# Interface mutations in a minibinder against Dryophthorinae pheromone binding protein 3

The target was pheromone binding protein 3 from Dryophthorinae, a group of weevils. Its binding site posed a mixed chemical problem. Greasy and aromatic side chains formed a core that called for nonpolar partners, while acidic residues around it favored positive charge and a few basic ones complicated that choice. A binder had to bury the first without neglecting the second. All structures and outcomes described here were computed, and none was measured.

Target sequence: MKNSLIGAFVLCTWLLDYVQLAPPPTFQLPSEEERNRIALKCIDEVMIEKNIIEEVLKTQVLPHDDQKYKKFLECSYRKQGFLSLDGSRMLYDNLFLFLSEFYEIEDLDALQHCKFIKSKDAGDLCFQNLSCILDALRTVETLNGEDENNVQ

The starting design was a 73-residue minibinder, and it served as the first template.

Starting design: MPFSEEEIEEILSNFPPSFFILFPDAAAAAAADDDDDDDGGLTEAERRRRRRRRLRRYARRMMLRNLLGLRSQ

The predicted pose of the binder on its target:
Amino acid sequence: MKNSLIGAFVLCTWLLDYVQLAPPPTFQLPSEEERNRIALKCIDEVMIEKNIIEEVLKTQVLPHDDQKYKKFLECSYRKQGFLSLDGSRMLYDNLFLFLSEFYEIEDLDALQHCKFIKSKDAGDLCFQNLSCILDALRTVETLNGEDENNVQ
Amino acid sequence: MPFSEEEIEEILSNFPPSFFILFPDAAAAAAADDDDDDDGGLTEAERRRRRRRRLRRYARRMMLRNLLGLRSQ
Repeated sequence: MKNSLIGAFVLCTWLLDYVQLAPPPTFQLPSEEERNRIALKCIDEVMIEKNIIEEVLKTQVLPHDDQKYKKFLECSYRKQGFLSLDGSRMLYDNLFLFLSEFYEIEDLDALQHCKFIKSKDAGDLCFQNLSCILDALRTVETLNGEDENNVQ
Repeated sequence: MPFSEEEIEEILSNFPPSFFILFPDAAAAAAADDDDDDDGGLTEAERRRRRRRRLRRYARRMMLRNLLGLRSQ
């Protein structure tokens, strides 16, 4: 085997990584004030009743088959940087940065399967993703014996 | 009464520091939401499990409120 060929390949991959470190703006989470402005703007754009969202916050249950709610999620996720601008894919690095403010790595690991959700509709994609996250978090909350056995 | 040093260490080890910066009274809020269903004689391990569950439930409520962005009015 020729060491010069392997060395050139490794050097090329390092150089490609080095060049791609040119600094794009780093994503930063919206502030609480900005998230509130986004919510109010999306409520207005979608013309969804504010009480529908308030009920979700109270009950932690997402409204099934509500197209306005799906459009609200799409608008909100796009403006917060969790959905690509064309609505074609979730930006999971950004979404999980947000989630990491509330959860440690063990809880975040329980959410990884939600990254495989696919949908052709951006609102439905956001809805299924949020539903998956909430269901997984409720499951983590109820695993008393396994949490005790697996933690420390 | 404030939490013991051991309780504080457990709480801090199960949640990221940013959670407590965002919600400085989370432990007190979770304790205030505690059911007054005192079975009496709960072991320390059982009390830790119940407290962890309450805090995780609180974190989920706060996460969803922050995600959807609508202020409580």

Most of its modelled contacts came from helix 4. There, binder residues M63, L64, L67 and L68 faced the target's nonpolar surface, including L57, F98 and L130, while R56, R57 and R60 lay near acidic D107 and E141. A second patch, from P16 to F23, met target residues E101 to E104.

## N66F/R71P

The mutations N66F, late in helix 4, and R71P, in the C-terminal loop, produced no clear predicted change, and the template was kept. N66 had contacted target F98 and F102 and hydrogen-bonded to R35 through both its side chain and its backbone. F66 kept the backbone bond and both aromatic contacts, and added E32. P71 held only a slight contact with N36, which R71 had touched more fully. Added aromatic surface may have offset the lost polar contacts.

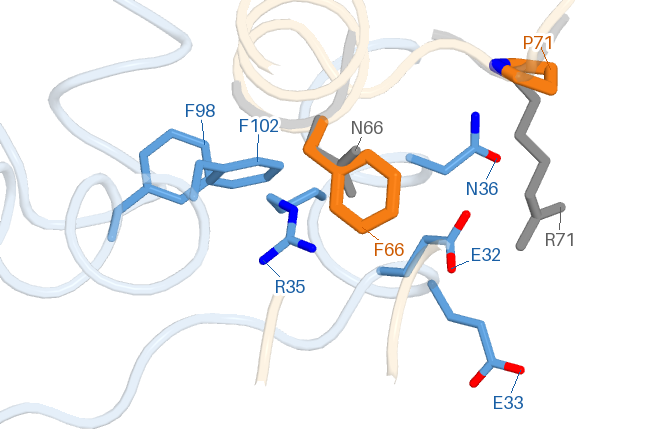
Close-up of N66F/R71P, with the old side chains in gray, the new ones in orange and target residues including E32, R35, N36, F98 and F102 in blue. Throughout, dashed lines are the polar contacts of just the one model drawn; only those that persist from model to model count as bonds in the text.

## A27L/N66F/L70F

Combining A27L in helix 3, N66F in helix 4 and L70F in the C-terminal loop outperformed the template in silico, and the triple mutant became the new template. F66 made the same contacts as in the previous round. F70 kept L70's contacts with target K50, I53 and E54 and added L57, plausibly because phenylalanine is larger. Residue 27 had no steady target contact before or after. The round did not show which mutation mattered.

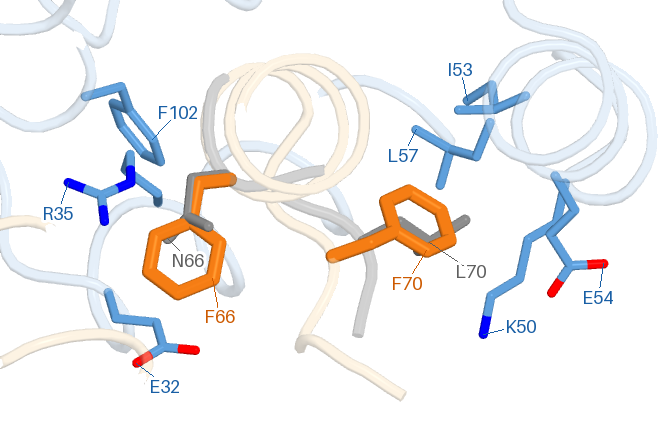
Close-up of N66F and L70F with target residues E32, R35, K50, I53, E54, L57 and F102.

## R56T/R60Y/M63F

Three helix 4 mutations, R56T, R60Y and M63F, underperformed by a large margin in silico, so the template stood. The variant had no reliably modelled interface, leaving only the template's contacts to reason from. R56 had formed a salt bridge with target D107, and R60 another with E141 plus a hydrogen bond to Q60. M63 had sat against F98, L99, F102 and Y103. The loss of two positive charges beside acidic residues was a likely contributor, though the effects were not separated.

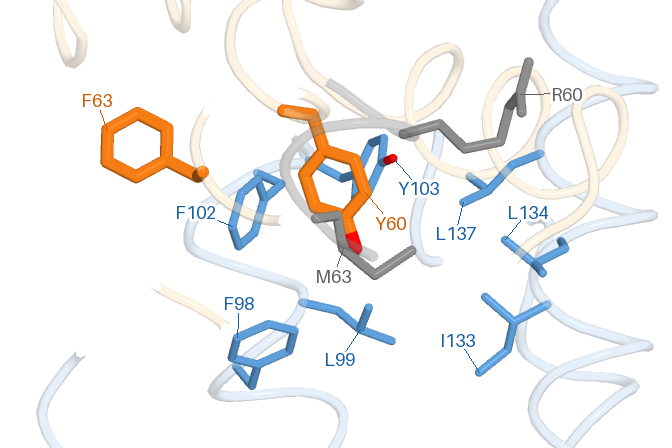
Close-up of R60Y and M63F, with the variant laid onto the template's pose, near target residues F98, L99, F102, Y103, I133, L134 and L137.

## S13Q/L64F

S13Q in helix 1 and L64F in helix 4 gave a plain predicted loss, and the template was retained. Residue 13 made only a marginal contact with target E104 in either form. F64 kept L64's contacts with L57, Q60, L130 and L134 and gained V56. Elsewhere, F70 gained L40 and the backbone of R71 bonded to N36, but R61 lost Q60, R65 lost L57 and L68 lost I53. The bulkier ring may have disturbed its neighbors.

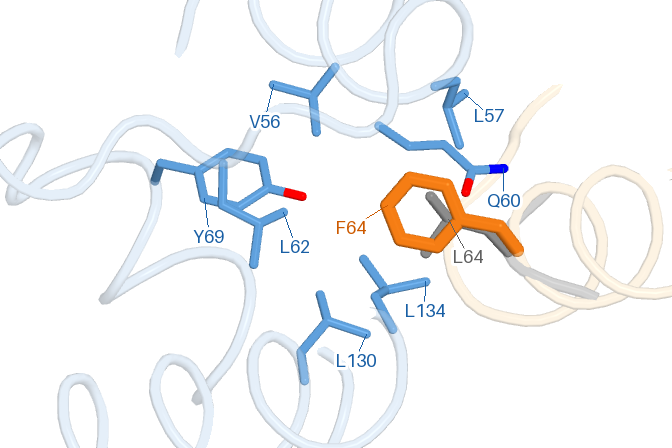
Close-up of L64F with target residues V56, L57, Q60, L62, Y69, L130 and L134.

## P16H/R52N/R60Q

With P16H in the loop before helix 2, and R52N and R60Q in helix 4, predicted binding was much weaker, and the template did not change. No dependable pose emerged. P16 had contacted target E101, F102, Y103 and E104, R52 had lain only at the edge of N144, and R60 had bridged E141 and bonded to Q60. Glutamine is polar but uncharged, so it could not replace that salt bridge. This may have contributed, alongside the other two mutations.

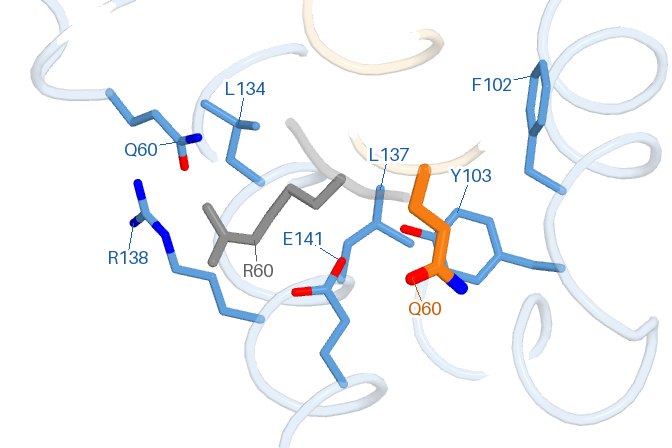
Close-up of R60Q with target residues Q60, F102, Y103, L134, L137, R138 and E141.

## M1P/R56Y

M1P at the N-terminus and R56Y in helix 4 left predicted binding about level, and the template was kept. Residue 1 had no steady target contact in either form. R56 had paired with target D107 and contacted E141. Y56 exchanged the salt bridge for a hydrogen bond to D107, kept E141, and reached Y103, V140 and N144. The broader contact may have compensated for the lost charge.

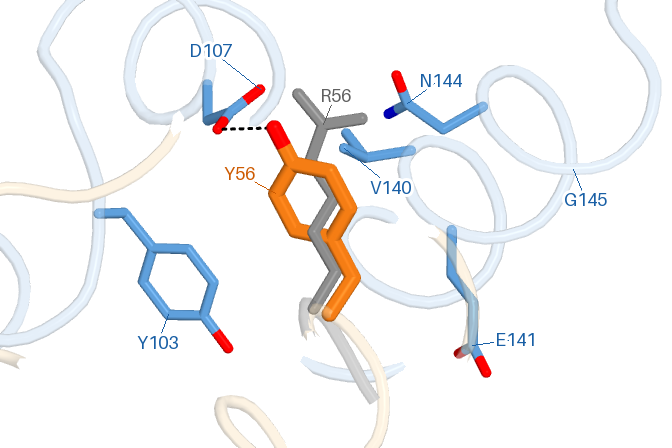
Close-up of R56Y with target residues Y103, D107, V140, E141, N144 and G145.

## R52K/R57N/L67V

The helix 4 mutations R52K, R57N and L67V brought a large predicted loss, and the template remained in place. The variant's contacts could not be modelled with confidence. In the template, L67 had met target Y77, F82, F98 and L130 while its backbone bonded to Q80. R57 had contacted E141, and R52 had only grazed N144. Valine's smaller side chain may have filled the greasy site less well, but the loss of R57's charge was an equally open explanation.

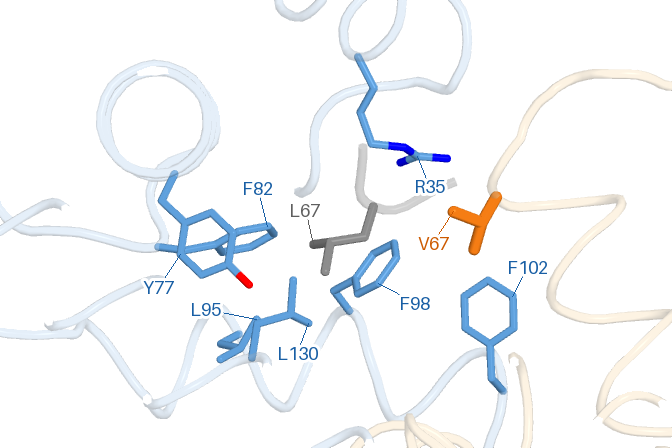
Close-up of L67V, with the variant laid onto the template's pose, near target residues R35, Y77, F82, L95, F98, F102 and L130.

## L67A/L68E

L67A and L68E, neighbors near the end of helix 4, underperformed the template in silico by a wide margin, so neither was carried forward. Again, no trustworthy interface was predicted. L67 had occupied the surface around target Y77, F82, F98 and L130, and L68 had contacted I53. Alanine offered less nonpolar surface, and glutamate brought a charge to a greasy contact. Either could have contributed.

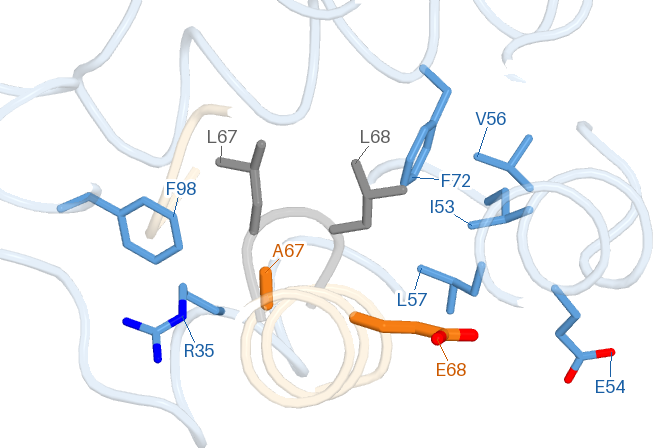
Close-up of L67A/L68E, with the variant laid onto the template's pose, near target residues R35, I53, E54, V56, L57, F72 and F98.

## F19L/R56Y

F19L in helix 2, together with R56Y in helix 4, gave a predicted gain, and the pair entered the template. L19 kept the backbone hydrogen bond to target E101 but lost F19's contact with F102. Y56 replaced the salt bridge to D107 with a hydrogen bond and touched Y103, V140, E141 and N144, while binder R53 lost E141. R56Y had shown no clear change alongside M1P, so F19L may have helped, but its contacts did not explain how.

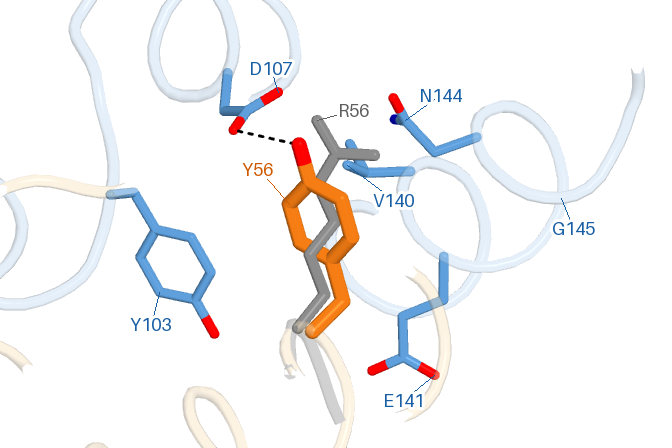
Close-up of R56Y with target residues Y103, D107, V140, E141, N144 and G145.

## F66W/G69V

F66W in helix 4 and G69V in the following loop made predicted binding far weaker, and the template was left as it was. The pose was no longer reliable. F66 had contacted target E32, R35, F98 and F102, with a backbone bond to R35, and G69's backbone had bonded to N36. Both replacements were larger, so crowding was a reasonable suspicion, though it could not be assigned to one position.

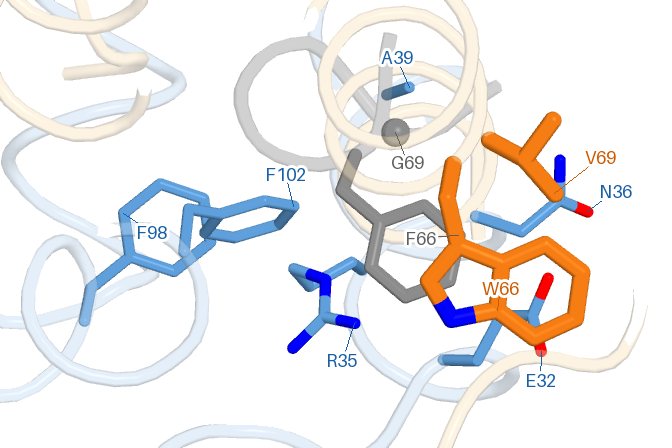
Close-up of F66W/G69V, with the variant laid onto the template's pose, near target residues E32, R35, N36, A39, F98 and F102.

## F15Y/R65S/S72Q

F15Y in the loop before helix 2, R65S in helix 4 and S72Q near the C-terminus resulted in a plain predicted loss, and the template was kept. Y15 retained F15's faint contacts with target F102 and E104. S65 had only a trace of R65's contact with L57, consistent with its shorter side chain, and residue 72 lost a minor contact with E32. Y56 also lost Y103, and L64 lost Q60.

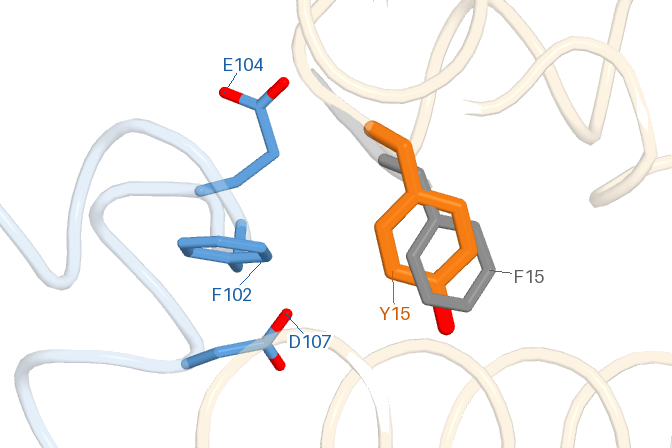
Close-up of F15Y with target residues F102, E104 and D107.

## P16Y/L64S/R71H

P16Y before helix 2, L64S in helix 4 and R71H in the C-terminal loop underperformed severely in silico, leaving the template unchanged. No interface could be assigned with confidence. P16 had rested against target F102, Y103 and E104, L64 had contacted L57, Q60 and L130, and R71 had formed a salt bridge with E33. Serine is small and polar, a poor match for L57 and L130, but the other mutations may have mattered as much.

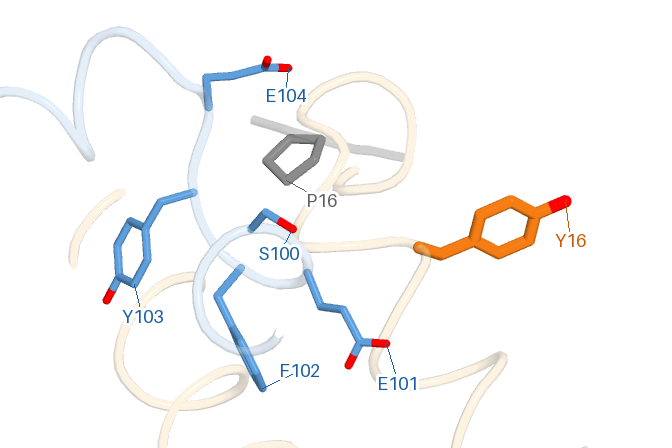
Close-up of P16Y, with the variant laid onto the template's pose, near target residues S100, E101, F102, Y103 and E104.

## Y56F/L67K/R71Q

Y56F and L67K in helix 4, with R71Q in the C-terminal loop, led to a large predicted loss, and the template was not altered. The variant lacked a reliable pose. Y56 had hydrogen-bonded to target D107, L67 had met Y77, F82 and F98, and R71 had paired with E33. Lysine's charge was poorly suited to L67's aromatic surroundings, a likely but unisolated cause.

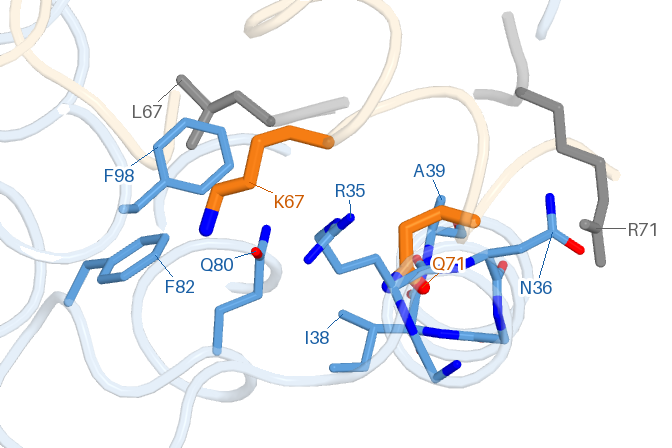
Close-up of L67K/R71Q, with the variant laid onto the template's pose, near target residues including E34, R35, N36, Q80, F82 and F98.

## N14H/M63L/L67Y

For N14H in helix 1 and M63L and L67Y in helix 4, predicted binding was far weaker than the template's, which was retained. The new contacts could not be read with confidence. N14 had made slight contact with target E104 and D107, M63 had lain against F98, L99, F102 and Y103, and L67 against Y77, F82 and F98. Tyrosine is larger than leucine and carries a polar group, so it may have fitted L67's site poorly.

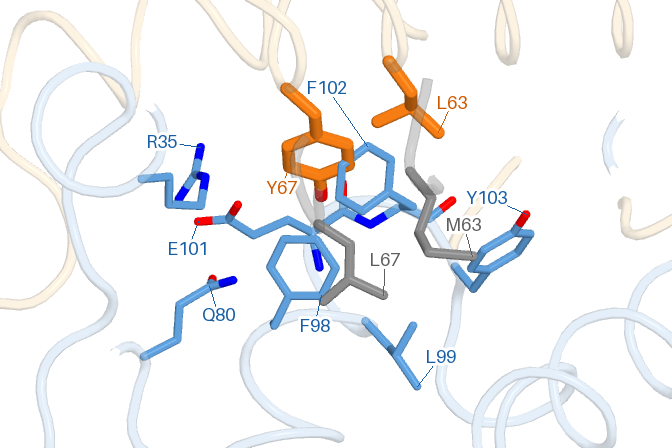
Close-up of M63L and L67Y, with the variant laid onto the template's pose, near target residues R35, Q80, F98, L99, E101, F102 and Y103.

## P16A/R57N

P16A before helix 2 and R57N in helix 4 caused a large predicted loss, and the template was carried on unchanged. The modelled pose was not dependable. P16 had contacted target F102, Y103 and E104, while R57 had contacted E141. Alanine is smaller than proline, and asparagine lacks arginine's charge, so both contacts may have weakened.

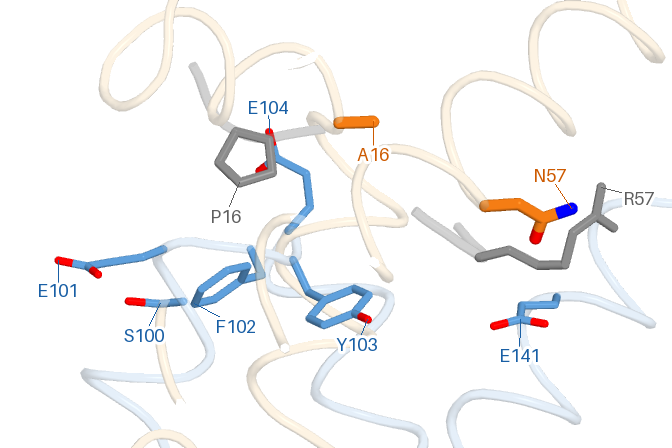
Close-up of P16A/R57N, with the variant laid onto the template's pose, near target residues S100, E101, F102, Y103, E104 and E141.

## L22M/L64N

L22M in helix 2 and L64N in helix 4 underperformed the template heavily in silico, so it was kept. A credible interface was again missing. L22 had contacted target E101, and L64 had met L57, Q60 and L130. Asparagine's polar side chain seemed ill suited to L57 and L130, although L22M was not tested separately.

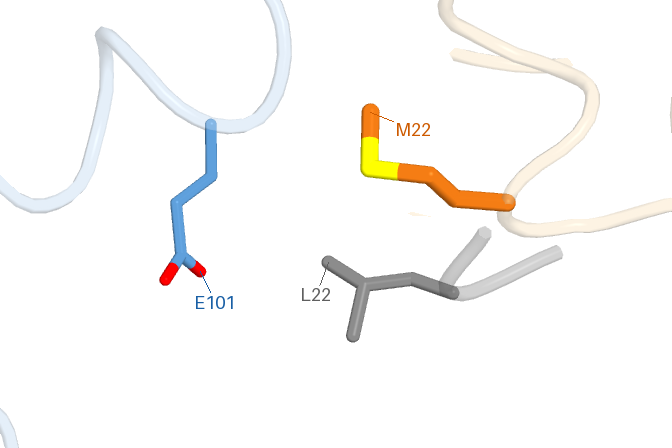
Close-up of L22M, with the variant laid onto the template's pose, near target residue E101.

## F15L/P16E

The adjacent loop mutations F15L and P16E made predicted binding much weaker, and the template held. Here the pose could be read. E16 lost P16's contacts with target F102, Y103 and E104, and L15 lost F15's slight ones with F102 and E104. Nearby, S18 lost its contact and hydrogen bond with E101, and L19 lost its backbone bond there. Repulsion between E16 and the acidic E101 and E104 was a plausible cause.

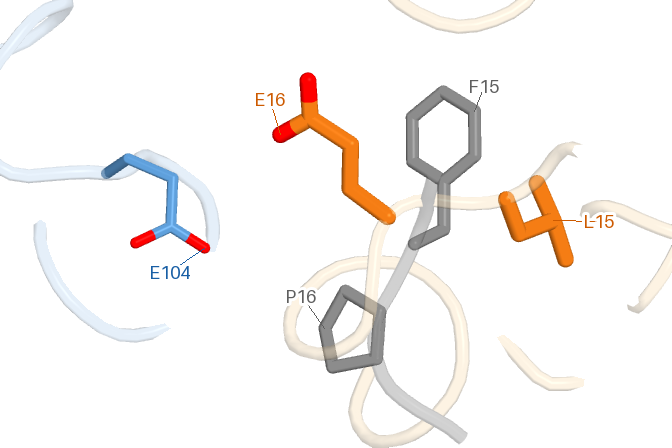
Close-up of F15L/P16E, with the old binder laid onto the new pose, near target residue E104.

## L19E/R49Q/R53S

L19E in helix 2, with R49Q and R53S in helix 4, gave another large predicted loss, and the template stayed. E19 lost the backbone bond to target E101, and P16 lost F102, Y103 and E104. Q49 only skimmed G145, E146 and E148, and S53 only E141, whereas both arginines had contacted G145 more firmly. R71 gained N36. All three mutations made the binder more negative near an acidic surface, which may have weakened attraction.

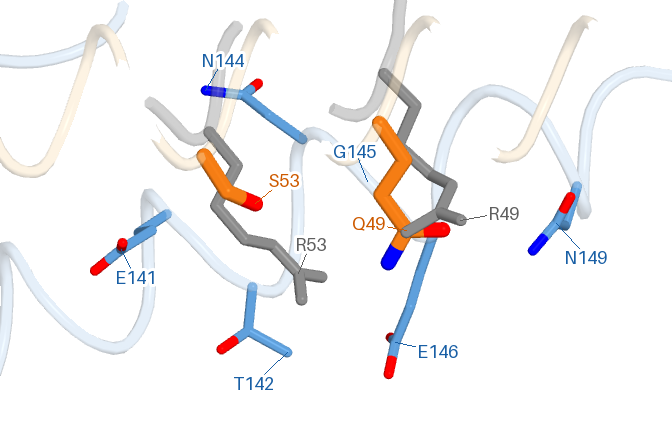
Close-up of R49Q/R53S with target residues E141, T142, N144, G145, E146 and N149.

## N14K/D33P

N14K in helix 1 and D33P in a loop outperformed the template in silico, and both were adopted. K14 kept N14's slight contacts with target E104 and D107 and added a slight one with N144. Residue 33 had no steady contact in either form, and Y56 lost Y103. Lysine's positive charge near E104 and D107 may have helped, but the contacts did not fully explain the gain.

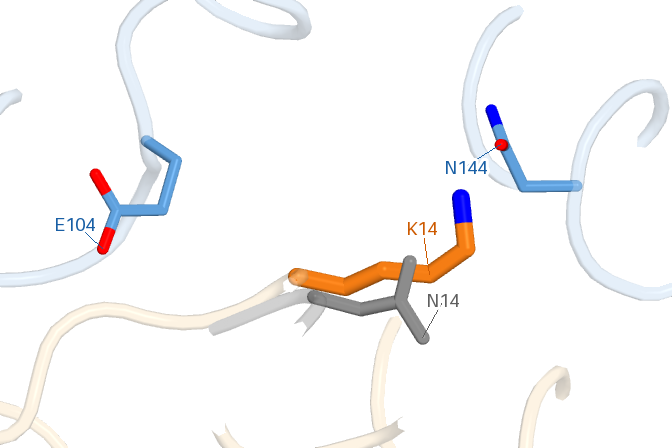
Close-up of N14K with target residues E104 and N144.

## The final design

The last template was the best design overall, with a large predicted gain over the start. It carried N14K, F19L, A27L, D33P, R56Y, N66F and L70F.

Final design: MPFSEEEIEEILSKFPPSLFILFPDALAAAAAPDDDDDDGGLTEAERRRRRRRRLYRYARRMMLRFLLGFRSQ

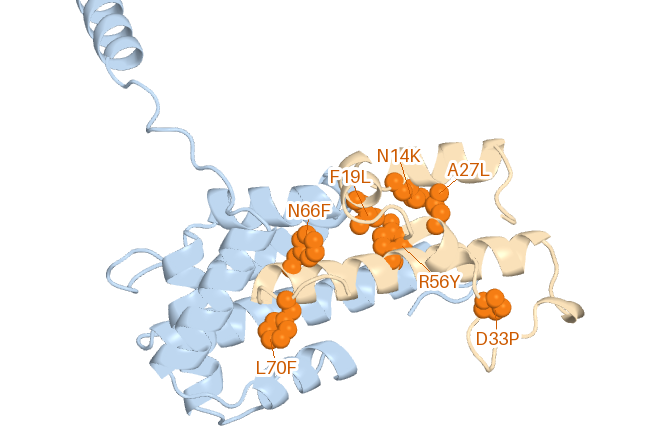
The whole final complex, with the target in pale blue, the binder in pale orange and the side chains that differ from the start as orange spheres.

## What this target wanted from a binder

The predictions favored a greasy stripe along helix 4. Position 67 was best left as leucine: valine, alanine, lysine and tyrosine all came with large losses, always in combination. Leucine was also favored at 64, where phenylalanine accompanied a plain loss and serine and asparagine large ones. Methionine at 63 and leucine at 68 were the safer choices on thinner evidence. Phenylalanine at 66 and 70 belonged to a favorable combination, but tryptophan at 66 did not do well alongside G69V.

Around that stripe, the predictions favored positive charge facing the target's acids. R60 and R57, both near E141, were worth keeping, since every set that replaced either one lost heavily. Position 56 tolerated tyrosine in place of arginine, with a hydrogen bond to D107. Lysine at 14 was promising, though not isolated from D33P.

At the second patch, proline at 16 was favored over histidine, tyrosine, alanine and glutamate, again only from combined mutations. Leucine at 19 kept the backbone bond to E101 that was lost in the set containing L19E. The predictions advised against polar or charged side chains in the greasy stripe, and against new negative charge near E101 and E104.